User: The target is polyhydroxyalkanoic acid synthase from Methylosinus, and the binder is a nanobody.

Target sequence: MQKSIVVTVSHDLGVETARARVAAGLDQLRRDYVDKLAHSEVAWTENAADLKVGAFGHNMQARIDVLADSLRIEVWMPWILAALTGRIQSALADRAGQALRIDHRPKG

Starting nanobody: EVQLVESGGGLVQPGRSLTLSCAASGFTISGLYLGWYRQAPGKQRELVAAIVLDNIDYADSVKGRFTISRDNAKNSIYLQMNSLRPEDTALYYCAAFDFKRPSAYWGQGTQVTVSS

What site does it cover?

Reply: A largely hydrophobic patch around target Phe56 and Trp79 to Leu84. Binder Tyr33 in CDR1 and framework Tyr37 hydrogen-bond to the backbone of target Phe56, whose ring meets Phe97 in CDR3. CDR2 covers target Ile80 and its neighbors. Numbering is sequential along each chain, not an antibody scheme. All structures and outcomes here are computed, not measured.

User: What happens with binder replacements p.Asp57Val and p.Phe97Trp?

Reply: The calculation strongly disfavors them. In the template, meaning the best design so far, these positions meet target Ile80 and Phe56, respectively. The mutant has no reliable placement; tryptophan may be too bulky, but either replacement could be responsible.

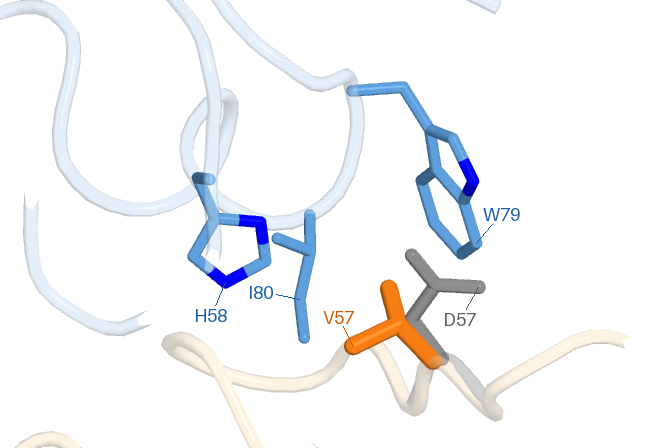
p.Asp57Val overlaid on the template pose near target His58, Trp79 and Ile80, with the old side chain gray, the new orange and target residues blue. Each close-up shows one of several predicted models, with close polar atoms joined by dashes; the text counts only contacts that most of the models share.

User: And p.Ile51Val with p.Val52Tyr in CDR2?

Reply: The calculation is about neutral, so the template stays. Position 51 still grazes target Ile80, while Tyr52 adds target Leu81 to its Ile80 and Leu84 contacts. The pose shifts and hydrogen bonds from binder Gly31 and Asn55 are lost, perhaps offsetting the added packing.

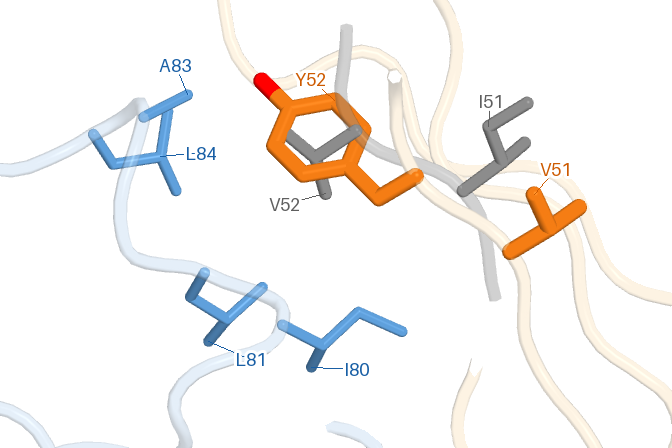
p.Val52Tyr and p.Ile51Val beside target Ile80, Leu81 and Leu84.

User: What about p.Leu53Gly and p.Ser103Ala?

Reply: Neither favored nor disfavored, they are not kept. Binder position 53 loses most of its contact with target Ala83, and 103 still only brushes target Lys36.

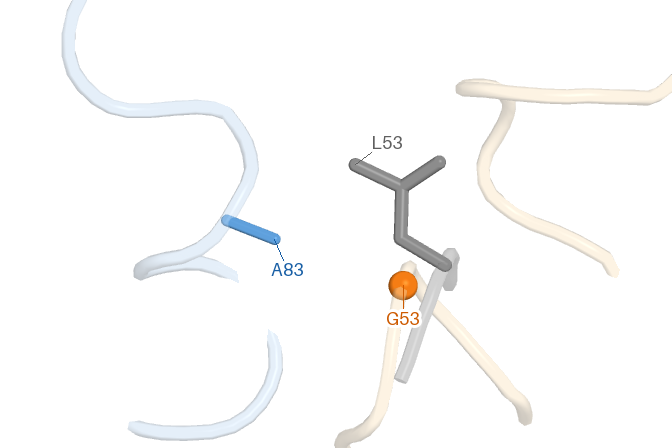
p.Leu53Gly beside target Ala83.

User: How do p.Phe97Tyr and p.Ser103Arg fare in CDR3?

Reply: This mutant is disfavored. Its pose is uncertain, but a hydroxyl against target Phe56 or a positive charge near target Lys36 could be unwelcome.

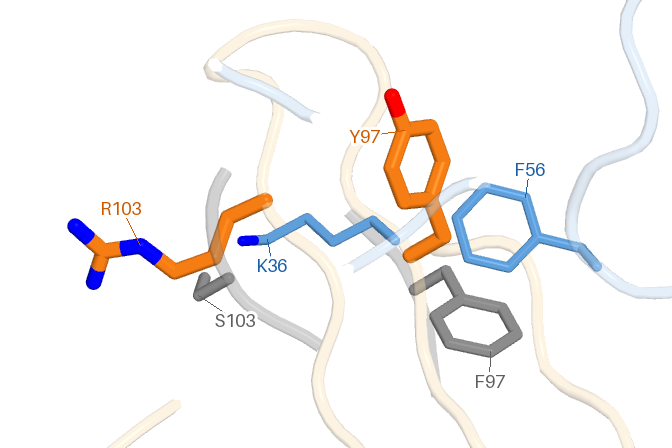
p.Phe97Tyr and p.Ser103Arg near target Lys36 and Phe56.

User: What of p.Leu32Asn with p.Phe97Ile?

Reply: The calculation favors this pair, which becomes the template. Position 32 in CDR1 makes no stable contact either way, while Ile97 keeps target Phe56. Binder Ala95 now also meets that ring, Leu53 reaches target Leu84, and Ala104 gains a backbone hydrogen bond to target Lys36, although binder Tyr33 loses target Leu81. The smaller, branched isoleucine may let its neighbors settle closer.

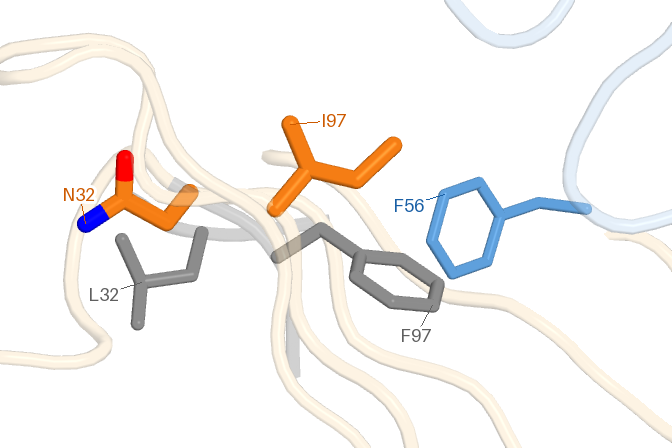
p.Phe97Ile and p.Leu32Asn with target Phe56.

User: And p.Val52Leu, p.Pro102Val and p.Ser103Ala?

Reply: They are favored, and all three carry forward. Where Pro102 in CDR3 merely grazes target Tyr33, Val102 rests against target Tyr33, Lys36 and Leu37. Leu52 keeps target Ile80 but loses Leu84, and Ala103 brushes target Leu37. Binder Tyr33 and Ile97 also gain packing, while Ala104 loses its hydrogen bond. Wider nonpolar coverage of the target helix plausibly helps, though no replacement is isolated.

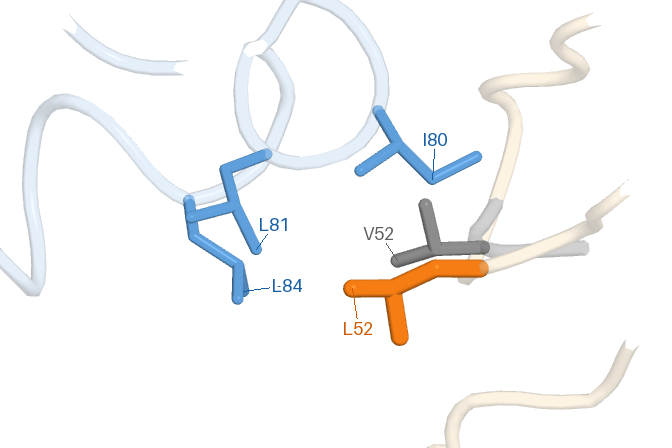
p.Val52Leu beside target Ile80, Leu81 and Leu84.

User: What follows from p.Asn55Gly and p.Ile97Thr?

Reply: The calculation disfavors them. Glycine in CDR2 gives up Asn55's hydrogen bonds to the backbone of target Trp79 and Ile80. The smaller, more polar Thr97 retains target Phe56 but loses Leu37.

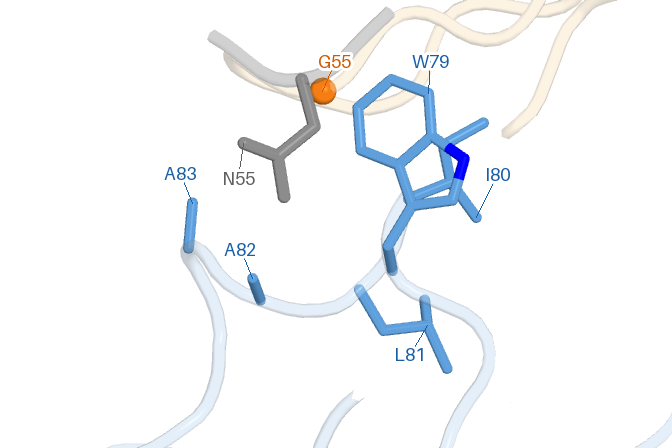
p.Asn55Gly beside target Trp79 and Ile80.

User: How about p.Tyr33Arg, p.Asp57Gln and p.Val102Tyr?

Reply: These are strongly disfavored, and no dependable pose emerges. The template's Tyr33 lies against target Phe56, His58 and Ile80 and hydrogen-bonds to the histidine. A flexible, charged arginine probably suits that niche poorly, though the other replacements may contribute.

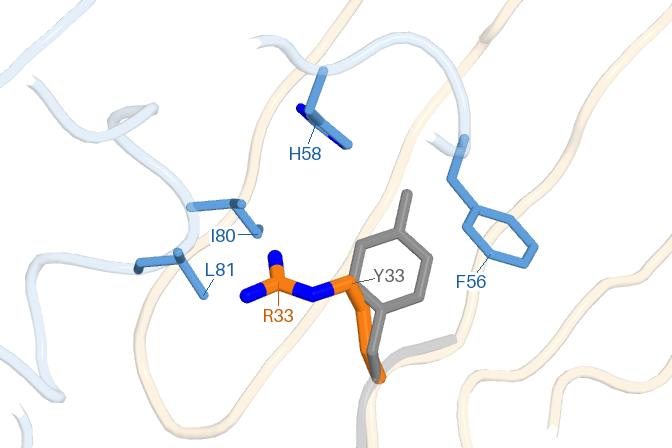
p.Tyr33Arg overlaid on the template pose near target Phe56, His58 and Ile80.

User: And p.Leu52Ala with p.Leu53Phe?

Reply: The pair is disfavored by a wide margin. Ala52 only skims target Ile80, which leucine covers, and Phe53 simply keeps target Ala83 and Leu84. Binder Tyr33, Ile97 and Val102 each lose packing, suggesting that a CDR2 change can unsettle the whole interface.

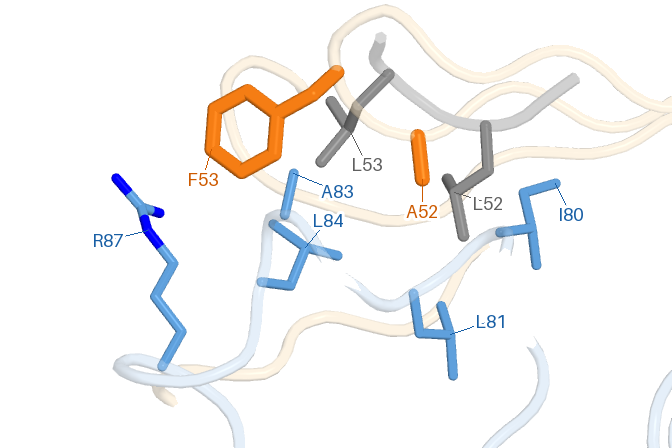
p.Leu53Phe and p.Leu52Ala near target Ile80, Ala83 and Leu84.

User: What do p.Leu52Gly, p.Asp57Phe and p.Ala104Val do?

Reply: The calculation heavily disfavors them and cannot place the mutant reliably. Glycine removes a side chain covering target Ile80, while the larger residues at 57 and 104 might crowd target His58 and Phe56, respectively.

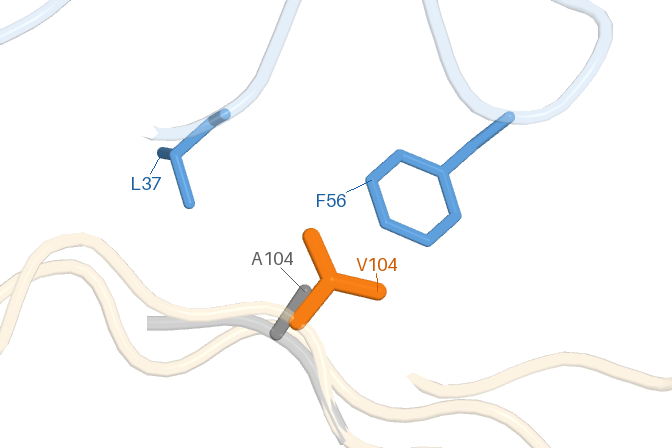
p.Ala104Val overlaid on the template pose near target Leu37 and Phe56.

User: What about the reversions p.Ile97Phe and p.Ala103Ser?

Reply: Together they are disfavored. Phe97 still meets target Leu37 and Phe56, but Ser103 loses its light contact, and binder Val102 leaves target Lys36 and Leu37. The larger ring may shift CDR3 away from that helix.

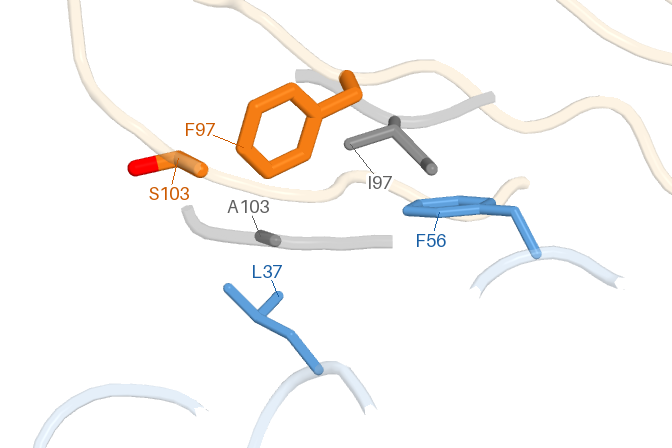
p.Ile97Phe and p.Ala103Ser near target Leu37 and Phe56.

User: And p.Ile97Met with p.Val102Asp?

Reply: This mutant is strongly disfavored by the calculation. Met97 keeps target Phe56 without Leu37, and Asp102 retains only a glancing contact with target Lys36. An opposite charge near that lysine apparently does not make up for lost nonpolar packing.

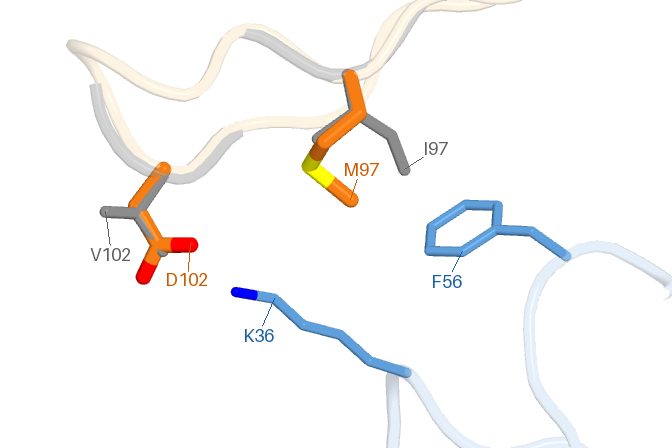
p.Val102Asp and p.Ile97Met near target Lys36 and Phe56, with the template overlaid on the mutant pose.

User: How do p.Ile51Phe, p.Ile97Tyr and p.Val102Phe fare?

Reply: They are sharply disfavored, leaving the pose unresolved. The template's compact Ile97 and Val102 both fit against target Leu37, where aromatic rings may lack room. Position 51 hardly contacts the target, so bulk there might instead disturb the nanobody itself.

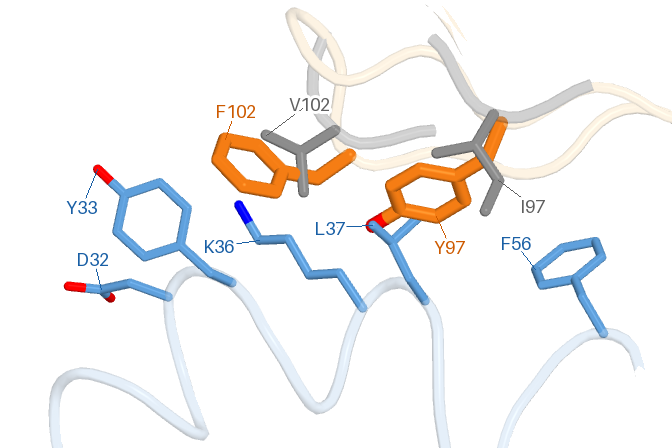
p.Val102Phe and p.Ile97Tyr overlaid on the template pose near target Tyr33, Lys36, Leu37 and Phe56.

User: What of p.Tyr33Asn and p.Ile97Phe?

Reply: The calculation strongly disfavors them, with no trustworthy placement. The earlier reversion to Phe97 fares less badly, which points toward position 33: asparagine is probably too short to span target Phe56, His58 and Ile80.

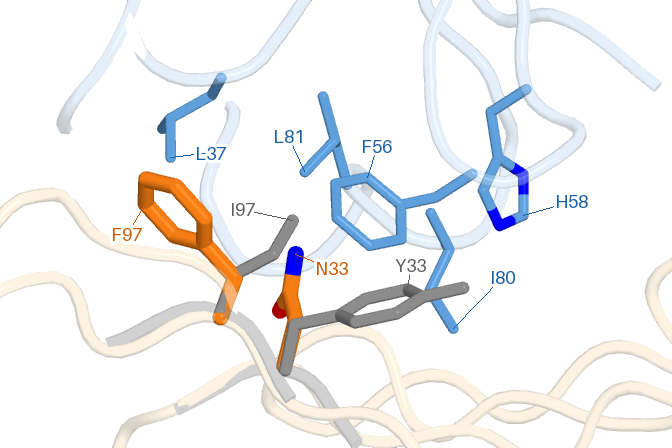
p.Tyr33Asn and p.Ile97Phe overlaid on the template pose near target Leu37, Phe56, His58 and Ile80.

User: And p.Ile51Leu, p.Asn55Lys and p.Ile97Leu?

Reply: This combination is heavily disfavored, and its contacts are uncertain. A long lysine may not reproduce Asn55's bonds to the target backbone, while the leucines move the branch point at 51 and 97, possibly altering the fit.

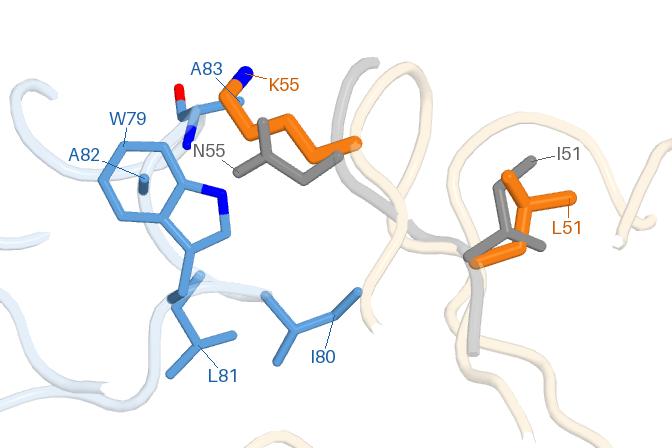
p.Asn55Lys and p.Ile51Leu overlaid on the template pose near target Trp79 and Ile80.

User: What happens with p.Asn55Thr and p.Ile56Thr?

Reply: Favored by the calculation, this mutant becomes the template. Thr55 gives up asparagine's hydrogen bonds but lies against target Trp79 as well as Ile80. Binder position 56 goes from grazing target Ile80 to making a backbone hydrogen bond with target Trp79, which binder Asp57 now also meets. The short threonines may seat CDR2 more snugly there.

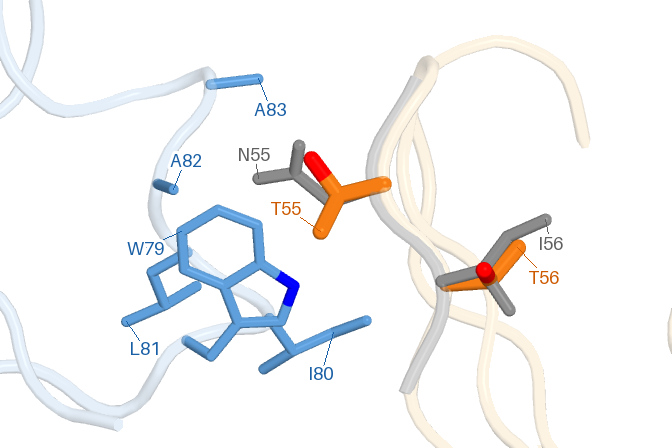
p.Asn55Thr and p.Ile56Thr beside target Trp79 and Ile80.

User: How about p.Tyr33Phe with p.Ile97Phe?

Reply: They are strongly disfavored, and the mutant finds no convincing pose. Phe33 keeps the ring but lacks the hydroxyl for bonding to target His58. That bond may therefore matter, though the added bulk at 97 clouds the comparison.

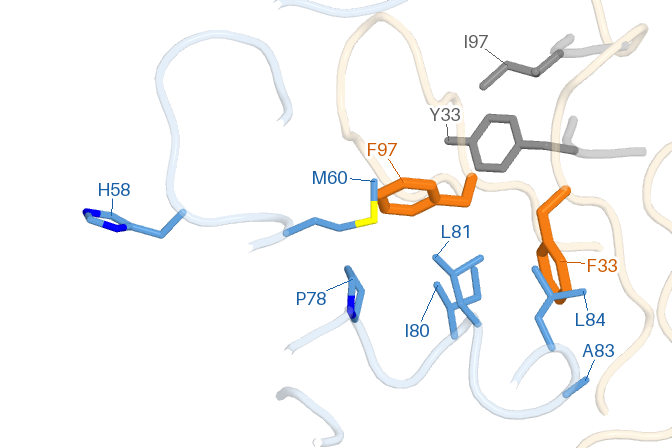
p.Tyr33Phe and p.Ile97Phe with target His58, Ile80 and Leu81.

User: And p.Ala50Ser with p.Val102Lys?

Reply: The calculation disfavors this pair. Ser50 in CDR2 keeps alanine's contact with target Ile80, but Lys102 holds only target Tyr33, losing Lys36 and Leu37, perhaps through repulsion between the lysines. Binder Thr56 and Asp57 also lose their hold on target Trp79.

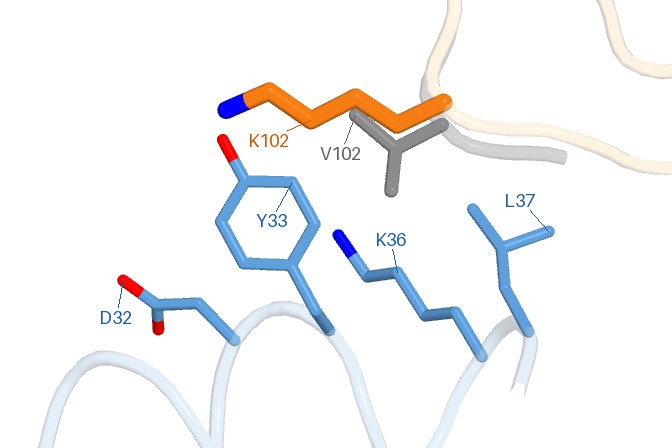
p.Val102Lys near target Asp32, Tyr33, Lys36 and Leu37.

User: What about p.Ala50Gly and p.Asp57Ile?

Reply: They are disfavored by a large margin. Without its methyl group, position 50 leaves target Ile80. Position 57 switches from target Trp79 to Phe56 and Ile80, and binder Thr56 loses its hydrogen bond. The new hydrophobic contacts seem not to repay those losses.

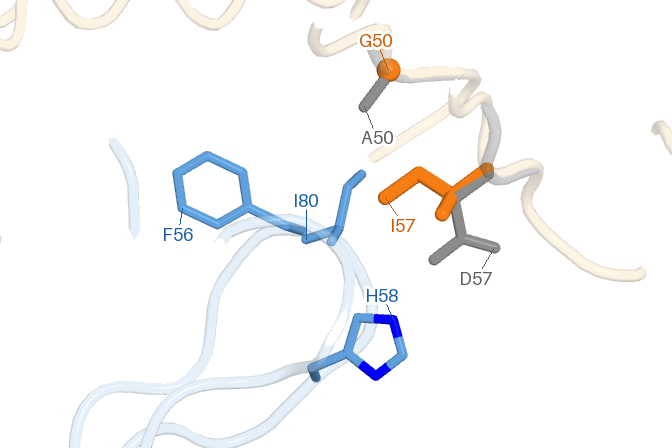
p.Asp57Ile and p.Ala50Gly near target Phe56, His58 and Ile80, with the template overlaid on the mutant pose.

User: Which design comes out best overall?

Reply: The template carrying p.Leu32Asn, p.Val52Leu, p.Asn55Thr, p.Ile56Thr, p.Phe97Ile, p.Pro102Val and p.Ser103Ala. It is strongly favored over the start, with a confidently predicted interface.

Final sequence: EVQLVESGGGLVQPGRSLTLSCAASGFTISGNYLGWYRQAPGKQRELVAAILLDTTDYADSVKGRFTISRDNAKNSIYLQMNSLRPEDTALYYCAAIDFKRVAAYWGQGTQVTVSS

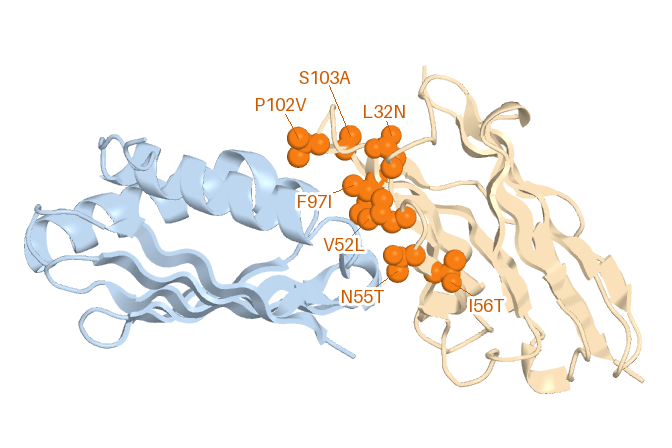
The final complex, with the target pale blue, the binder pale orange and side chains that differ from the start as orange spheres.

User: What does this target want from a binder?

Reply: The predictions favor closely fitted nonpolar packing supported by a few hydrogen bonds. Around target Phe56 and His58, that means tyrosines at binder 33 and 37, with Ala104 and framework Trp106 against the phenylalanine. Compact, branched hydrophobes suit binder 97 and 102, together covering target Tyr33, Lys36, Leu37 and Phe56. In CDR2, Ala50, Leu52 and Leu53 cover target Ile80, Ala83 and Leu84, while the short, polar Thr55, Thr56 and Asp57 engage target Trp79.

The predictions disfavor mutants that replace binder Tyr33 or Ile97, put charges or rings at 102, shrink 50 or 52, or make 57 hydrophobic. Because every mutant combines replacements, these preferences for individual positions remain inferences.